The starting design is an antibody Fv whose heavy chain (HC) and light chain (LC) sit against helices and loops of a bacterial DNA-cytosine methyltransferase. All structures and outcomes here come from computation, not from measured affinities.

Target sequence: MPIVSTVRRLRRDQTDAERKLWFRLRDRRLNGLKFRRQVTIGHYIADFCCESARLILELDGGQHATQQDRDAERTAALEAQGYLVLRFWNNDVLQNMDGVLESILNTLRPVPPPPHPSPLPEGEREQT

Starting design: VH: EVTLKESGPALVKPTQTLTLTCTFSGFSLEDPVLGVGWIRQPPGKALEWLANIYYYFGNSYNPSLKNRLTISKDTSKNQVVLTMTNMDPVDTATYYCARNKLGRFDVWGQGTMVTVSS VL: DIQMTQSPSSLSASVGDRVTITCLASEDIFGGLAWYQQKPGKAPKLLIYAADKLQSGVPSRFSGSGSGTDYTLTISSLQPEDFATYYCQQYNEKPSTFGGGTKVEIK

The two are predicted to dock like this:
Amino acid sequence: MPIVSTVRRLRRDQTDAERKLWFRLRDRRLNGLKFRRQVTIGHYIADFCCESARLILELDGGQHATQQDRDAERTAALEAQGYLVLRFWNNDVLQNMDGVLESILNTLRPVPPPPHPSPLPEGEREQT
Amino acid sequence: EVTLKESGPALVKPTQTLTLTCTFSGFSLEDPVLGVGWIRQPPGKALEWLANIYYYFGNSYNPSLKNRLTISKDTSKNQVVLTMTNMDPVDTATYYCARNKLGRFDVWGQGTMVTVSS
Amino acid sequence: DIQMTQSPSSLSASVGDRVTITCLASEDIFGGLAWYQQKPGKAPKLLIYAADKLQSGVPSRFSGSGSGTDYTLTISSLQPEDFATYYCQQYNEKPSTFGGGTKVEIK
């Protein structure tokens, strides 16, 4: 059945994309940022969250008109809680991981802090 | 054109602190995708990663050298500085700085040879 | 730490030959692998990143492949300027680690 094989492929791609992205994010691997996965926020479970940056990452496998409406409502709810939501297609994670990671990092460009007299720079090995 | 250049002493005595400066041009550390890393290569041996620095995010260090390394930046001068304490003759190597992009080093300096001896 | 094992440690080949260099990781690195060329007295030069992506300005005779723990650099038609030592690097996990190198000599 073509529809059944398509559904199985889409589910496999979702699982593979989630694993592949998590492996790049876990243990502060992306420039020292701390991500967690499957994070409960209000009534939703976010795929990935960097709490210090109030950033949520969501992976999508396929889009129907009804899924687009539900995604917009979900995004609005999460943004009302103070989060920025980025969405990526599973295919982009599987085929263009660099582009996904660049998008994340470019979104998290903070204003540089004023000069700080602290003797320990961020990422000092004793603190992580 | 992206360039990086290492500067510092060619000869260091055992127990002294090595300070190396990487001066770069053609890119900005304010680009959140980019960083600068330090890599060394003892004569005739393989490359060893030492440290990375990013403008907005944390620094990282090779755990085997964690107590000896400090990396810092001076963005007004387009410079990154590596400090390595308690030098020993086994630390004799060519030291490179290189631009880090998502973990890989896509542009390298020419390297500077540092000899540690009495 | 992830150990990177390159083979062979050296090889000798003629101009025009197809050359294959392998790199084995001690655990899955999910394609987080780069290949570098280093000529005597020079800094390394990035050839391939993300296992199979050609760095800008690198000749198309260089290609990378592999997944999981097994990775390969191929030079499809060896040229005289390809005399160098080649290193793989995994950048999937800290500390980033390099292979021991493969020296390619031209007959």

Numbering runs sequentially along each chain, and residues without HC or LC belong to the target. HC Pro32, HC Tyr56 and HC Phe57 cover the area around Leu105, Leu108 and Arg109, while HC Arg104 forms a salt bridge with Asp98. LC Phe30 rests on Phe23, and LC Glu93 pairs with Arg29. Each round mutates the running best, initially this design.

## Round 1

What do HC Gly58Phe, LC Gly32Asp and LC Glu93Phe do together? They are predicted to boost binding greatly and are carried forward.

HC Phe58 lies against Gly32 and makes a backbone hydrogen bond with Asn31, which the glycine only grazed. LC Asp32 gives a previously idle position a salt bridge to Arg24. LC Phe93 trades its predecessor's salt bridge for packing against both Phe23 and Arg29, and as the pose shifts, LC Asn92 hydrogen-bonds to Arg29. Any of these may contribute.

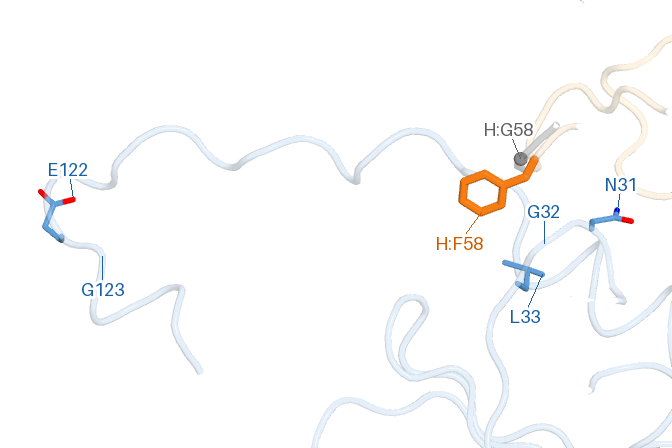
HC Gly58Phe near Asn31 and Gly32, with the old side chain gray, the new one orange and target residues blue. These views use one predicted model apiece and draw its polar contacts as dashes; a bond that most other predictions lack is treated as absent in the text.

## Round 2

How does the design take HC Phe57Ile, HC Leu102Trp and LC Phe30Leu? It is far less likely to bind, by the model, so the running best stands.

No reliable pose emerges. Plausibly, the smaller side chains miss the aromatic packing on Leu105, Leu108 and Phe23, or tryptophan crowds the leucine's place beside Asp98 and Glu102.

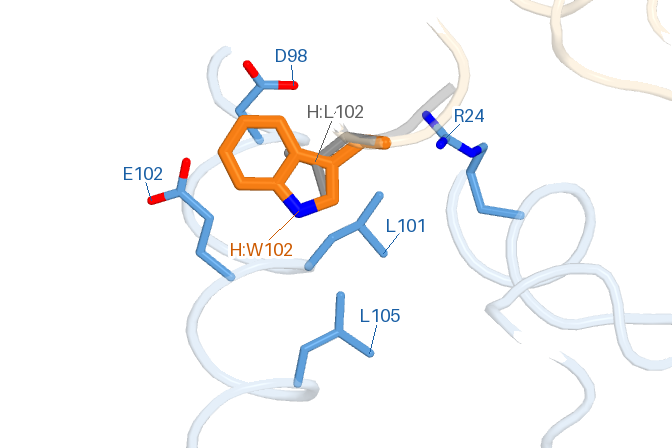
HC Leu102Trp, laid onto the earlier pose, near Arg24, Asp98 and Glu102.

## Round 3

What follows from LC Asn92Asp and LC Lys94Gln? The pair is predicted to be very harmful and is dropped.

LC Asp92 makes a salt bridge with Arg29, which the asparagine hydrogen-bonded, and LC position 94 stays free of steady contacts. However, LC Phe30 leaves Arg19 and LC Phe93 leaves Phe23. That lost packing may outweigh the new charge pair.

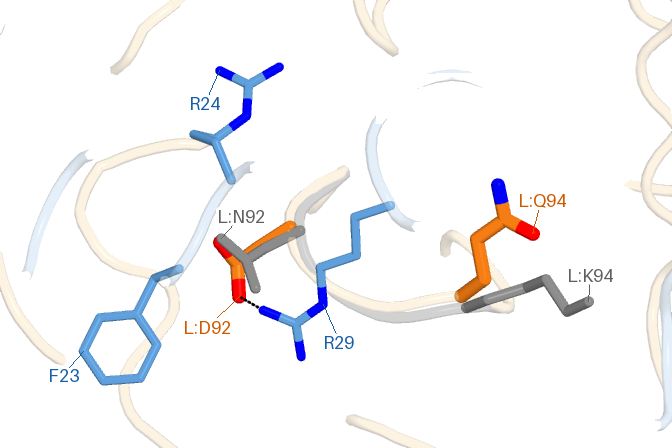
LC Asn92Asp and LC Lys94Gln with Phe23, Arg24 and Arg29, the old binder laid onto the new pose.

## Round 4

Where do HC Tyr56Val, HC Phe57Tyr and HC Leu102Phe lead? They are predicted to diminish binding sharply, and none is kept.

The variant cannot be placed with confidence, so the cause is uncertain. Valine removes a ring that lay on Arg109 and Pro110, tyrosine adds a hydroxyl near the target's leucines, and phenylalanine adds bulk near Asp98.

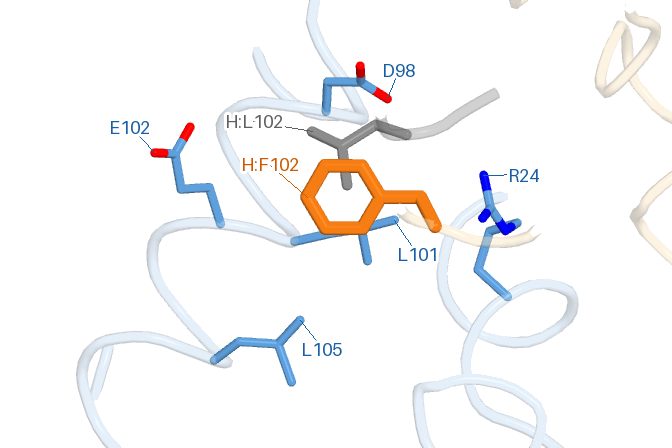
HC Leu102Phe with Arg24, Asp98 and Glu102.

## Round 5

What about HC Phe58Gly, HC Arg104Tyr and LC Asn92Phe? By the model, binding becomes much less likely, and the set is discarded.

There is no trustworthy pose to inspect. Still, tyrosine cannot replace the salt bridge to Asp98, nor can a phenylalanine side chain hydrogen-bond to Arg29, and glycine may loosen the hold on Asn31.

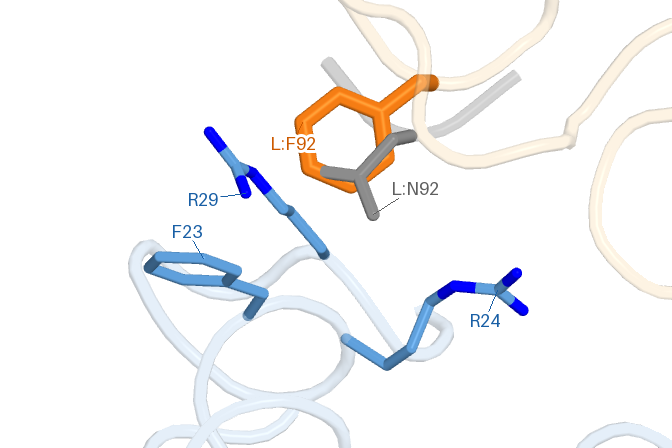
LC Asn92Phe with Phe23, Arg24 and Arg29.

## Round 6

How does HC Pro32Thr fare alongside LC Asn92Asp? The combination is predicted to be strongly harmful, leaving the running best unchanged.

The threonine keeps the proline's packing on Leu105 and Arg109, though not Asn106, and adds hydrogen bonds to Asn31 and the Leu105 backbone. LC Asp92 again pairs with Arg29. But the binder moves, separating HC Phe57 from Asn31, HC Leu102 from Glu102 and LC Phe30 from Arg19, which may cost more than is gained.

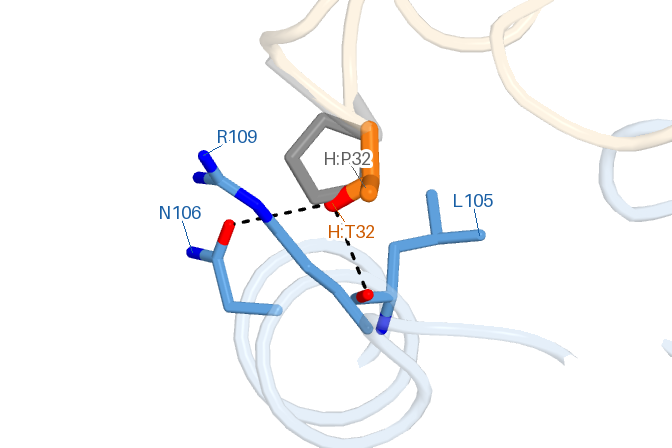
HC Pro32Thr near Leu105, Asn106 and Arg109, the old binder laid onto the new pose.

## Round 7

What happens with HC Tyr54Arg and LC Tyr91Arg? Predicted binding diminishes steeply, and both are set aside.

HC Arg54 stays against Asn31 and adds a hydrogen bond. LC Arg91 reaches Asp98 but puts positive charge beside Arg24, which the tyrosine only brushed. Repulsion is a plausible cost, and the altered pose also breaks the bond from LC Asn92 to Arg29.

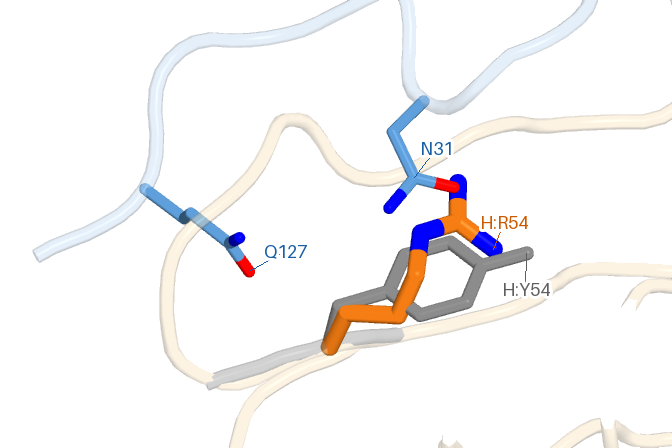
HC Tyr54Arg near Asn31 and Gln127, the old binder laid onto the new pose.

## Round 8

Do LC Asp52Ser and LC Lys94Gln make a difference? They are predicted to be helpful and join the running best.

Neither original residue holds the target steadily. Afterwards, the serine still does not, and the glutamine merely skims Arg28. The contacts do not explain this gain.

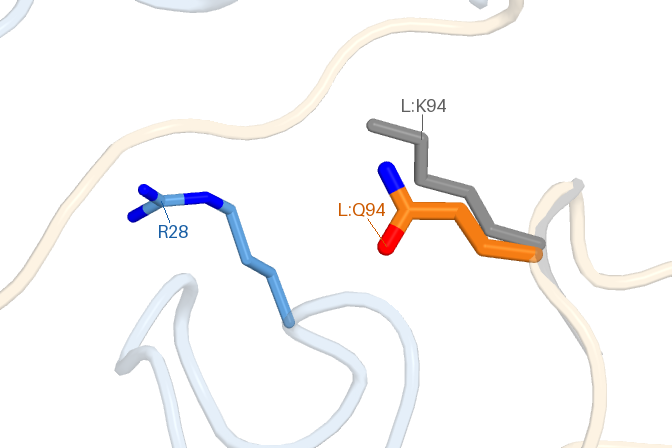
LC Lys94Gln near Arg28, the old binder laid onto the new pose.

## Round 9

How do HC Pro32Thr and LC Asn92Asp behave on this updated design? Once more the variant is far less likely to bind, by the model, and is dropped.

The threonine repeats its round 6 contacts, while the aspartate holds Arg29 through a backbone hydrogen bond without a salt bridge. HC Tyr56 slides from Arg109 to Leu33 and Leu108, and HC Phe57 loses Asn31 and Leu105. This disturbed aromatic packing may be the cost.

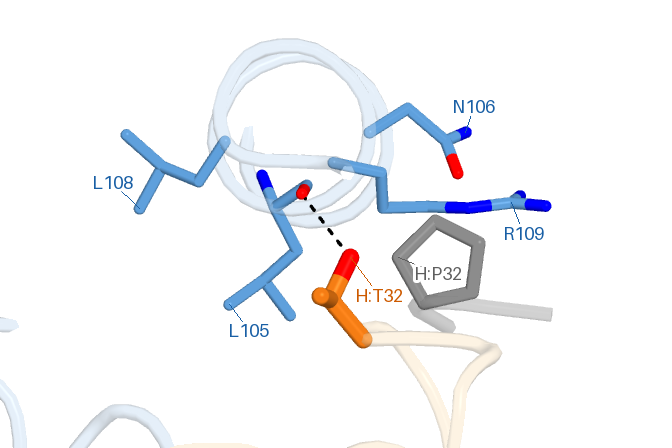
HC Pro32Thr with Leu105, Leu108 and Arg109.

## Round 10

What comes of HC Phe58Arg, HC Tyr61Pro and LC Asn92Ser? They are predicted to diminish binding severely and are not retained.

HC Arg58 gives up the backbone bond to Asn31 and sits near Arg28, where like charges probably repel. The proline loses a faint contact with Arg125, and the serine holds Arg29 by a backbone hydrogen bond. In the shifted pose, HC Asp31 gains a salt bridge to Arg109, apparently too little to compensate.

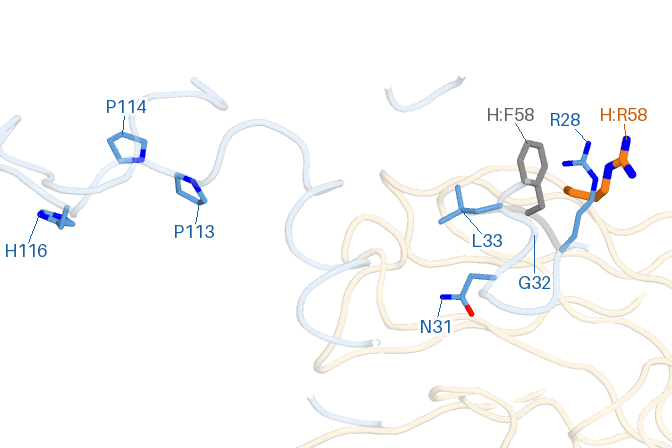
HC Phe58Arg with Arg28, Asn31 and Gly32.

## Round 11

And HC Phe58Asn with LC Tyr91Ser? The prediction is that they do great harm, so the running best remains.

The asparagine only grazes Asn31, losing the backbone bond and the packing on Gly32, Pro113 and Pro114. The serine drops a marginal contact with Arg24, and LC Asn92 loses its bond to Arg29 as the binder moves. A looser grip on this target loop may be responsible.

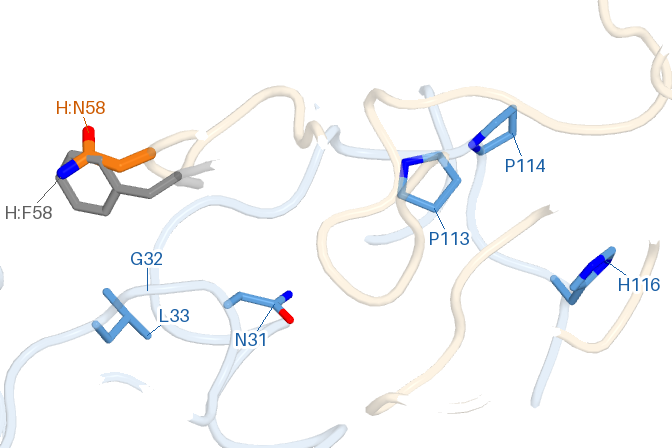
HC Phe58Asn with Asn31, Gly32, Pro113 and Pro114.

## Round 12

What is the effect of HC Tyr56Gln, LC Asp32Trp and LC Asn92Trp? The model makes binding far less likely, and they are discarded.

The glutamine abandons Arg109 and Pro110. The tryptophans find packing, LC Trp32 on Arg24 and Met97 and LC Trp92 on Phe23, but forfeit the Arg24 salt bridge and the Arg29 hydrogen bond. The pose also changes. Extra bulk seems a poor substitute for what is lost.

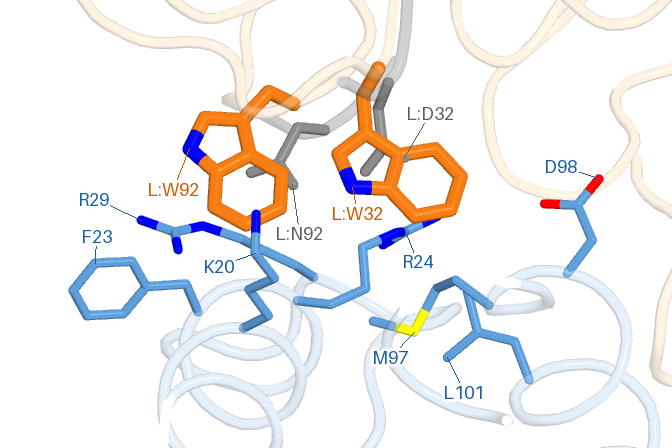
LC Asn92Trp and LC Asp32Trp with Phe23, Arg24, Arg29 and Met97.

## Round 13

How do HC Pro32Thr, HC Phe58Thr and LC Pro95Leu turn out? They are predicted to boost binding, and this variant becomes the running best.

HC Thr32 preserves the proline's packing and adds hydrogen bonds to Asn106 and Arg109. HC Thr58 sheds the ring's packing but bonds to Asn31 through both backbone and side chain. LC position 95 has no steady contact before or after.

The binder resettles, bringing LC Ile2 onto Phe23 and LC Glu27 into a salt bridge with Arg26, while LC Asn92 loses its hydrogen bond to Arg29. That bond thus seems dispensable, and HC Pro32Thr appears acceptable in different company.

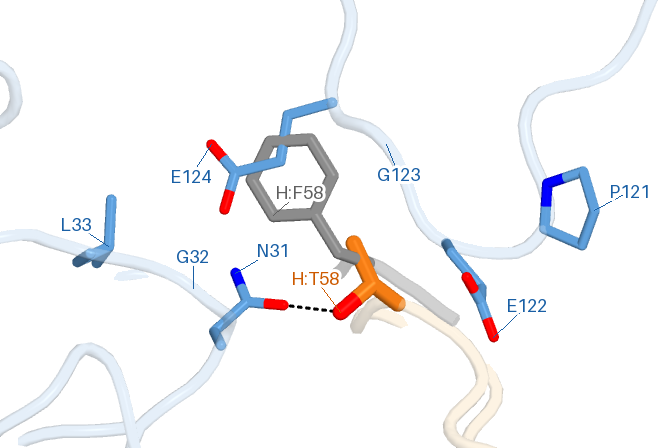
HC Phe58Thr with Asn31, Gly32 and Glu122.

## Round 14

What do HC Leu102Phe, LC Tyr91Ser and LC Phe93Tyr bring? They are predicted to be highly harmful and are left behind.

HC Phe102 extends its packing from Asp98 to Leu101 and Glu102, while LC position 91 remains peripheral. LC Tyr93 only skims Leu30 and Leu105, perhaps because its hydroxyl suits those leucines poorly. HC Thr32 also loses packing on Leu105 and Asn106 as the pose moves.

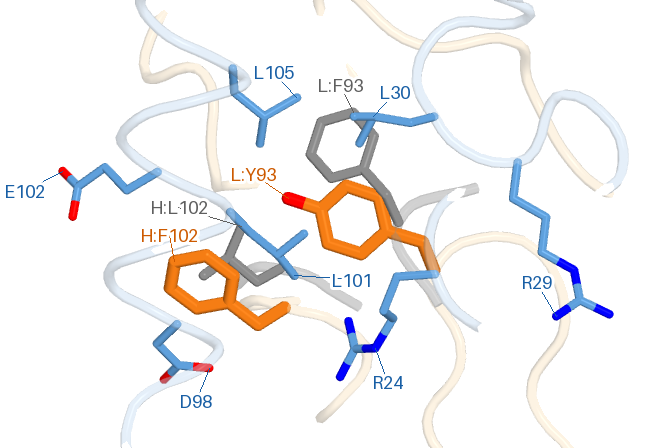
HC Leu102Phe and LC Phe93Tyr with Leu30, Asp98, Leu101 and Leu105.

## Round 15

How does the interface respond to HC Val33Ile, LC Asp32Tyr and LC Tyr49Phe? Binding is predicted to diminish greatly, so the running best holds.

HC Ile33 still rests on Glu102, and LC Phe49 remains at the edge of Asp98. LC Tyr32 packs broadly and bonds to the Lys20 backbone, but lacks the aspartate's salt bridges to Lys20 and Arg24. Losing that charge is the likeliest cause, though it is not tested alone.

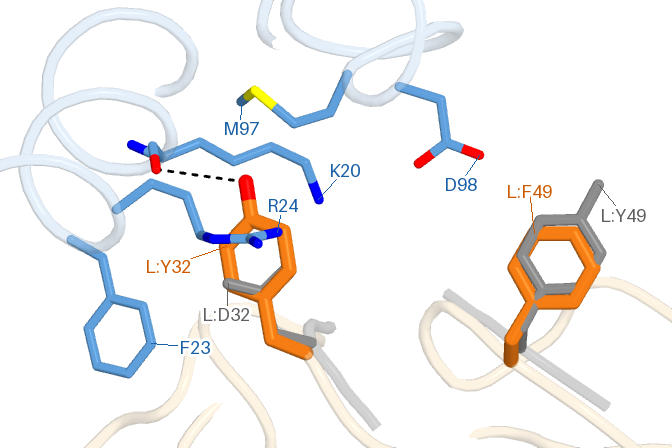
LC Asp32Tyr and LC Tyr49Phe with Lys20, Arg24 and Asp98.

## What the predictions favor

The best design comes from round 13 and is far more likely to bind than the start, by the model. It carries HC Pro32Thr, HC Gly58Thr, LC Gly32Asp, LC Asp52Ser, LC Glu93Phe, LC Lys94Gln and LC Pro95Leu.

Its sequence: VH: EVTLKESGPALVKPTQTLTLTCTFSGFSLEDTVLGVGWIRQPPGKALEWLANIYYYFTNSYNPSLKNRLTISKDTSKNQVVLTMTNMDPVDTATYYCARNKLGRFDVWGQGTMVTVSS VL: DIQMTQSPSSLSASVGDRVTITCLASEDIFGDLAWYQQKPGKAPKLLIYAASKLQSGVPSRFSGSGSGTDYTLTISSLQPEDFATYYCQQYNFQLSTFGGGTKVEIK

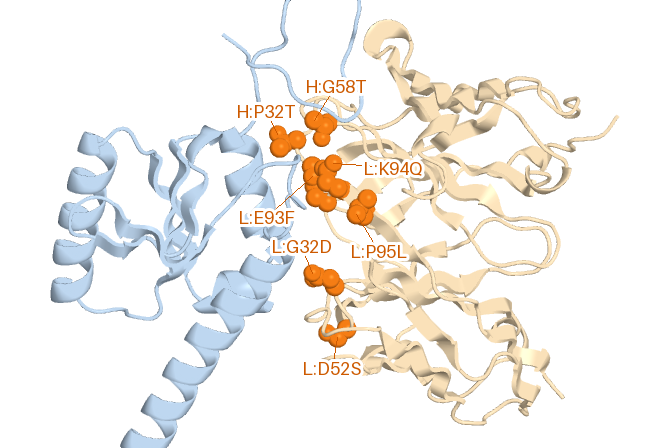
The final complex, with the target pale blue, the binder pale orange and side chains that differ from the start as orange spheres.

The predictions favor matched charges around aromatic packing. Acidic LC Asp32 faces Lys20 and Arg24, LC Glu27 meets Arg26, and basic HC Arg104 answers Asp98. LC Phe30 covers Phe23, LC Phe93 and HC Phe57 cover the leucines around Leu105, and HC Tyr56 lies on Arg109 and Pro110. Small hydrogen-bonding threonines suit HC positions 32 and 58, and both favored replacements at the latter make a backbone bond with Asn31.

Because the mutations come in groups, the cautions are inferences. The predictions disfavor positive charge beside Arg24 or Arg28, aromatics in place of LC Asp32 or HC Leu102, replacing LC Asn92 or LC Tyr91, and stripping the rings from HC Tyr56, HC Phe57 or LC Phe30.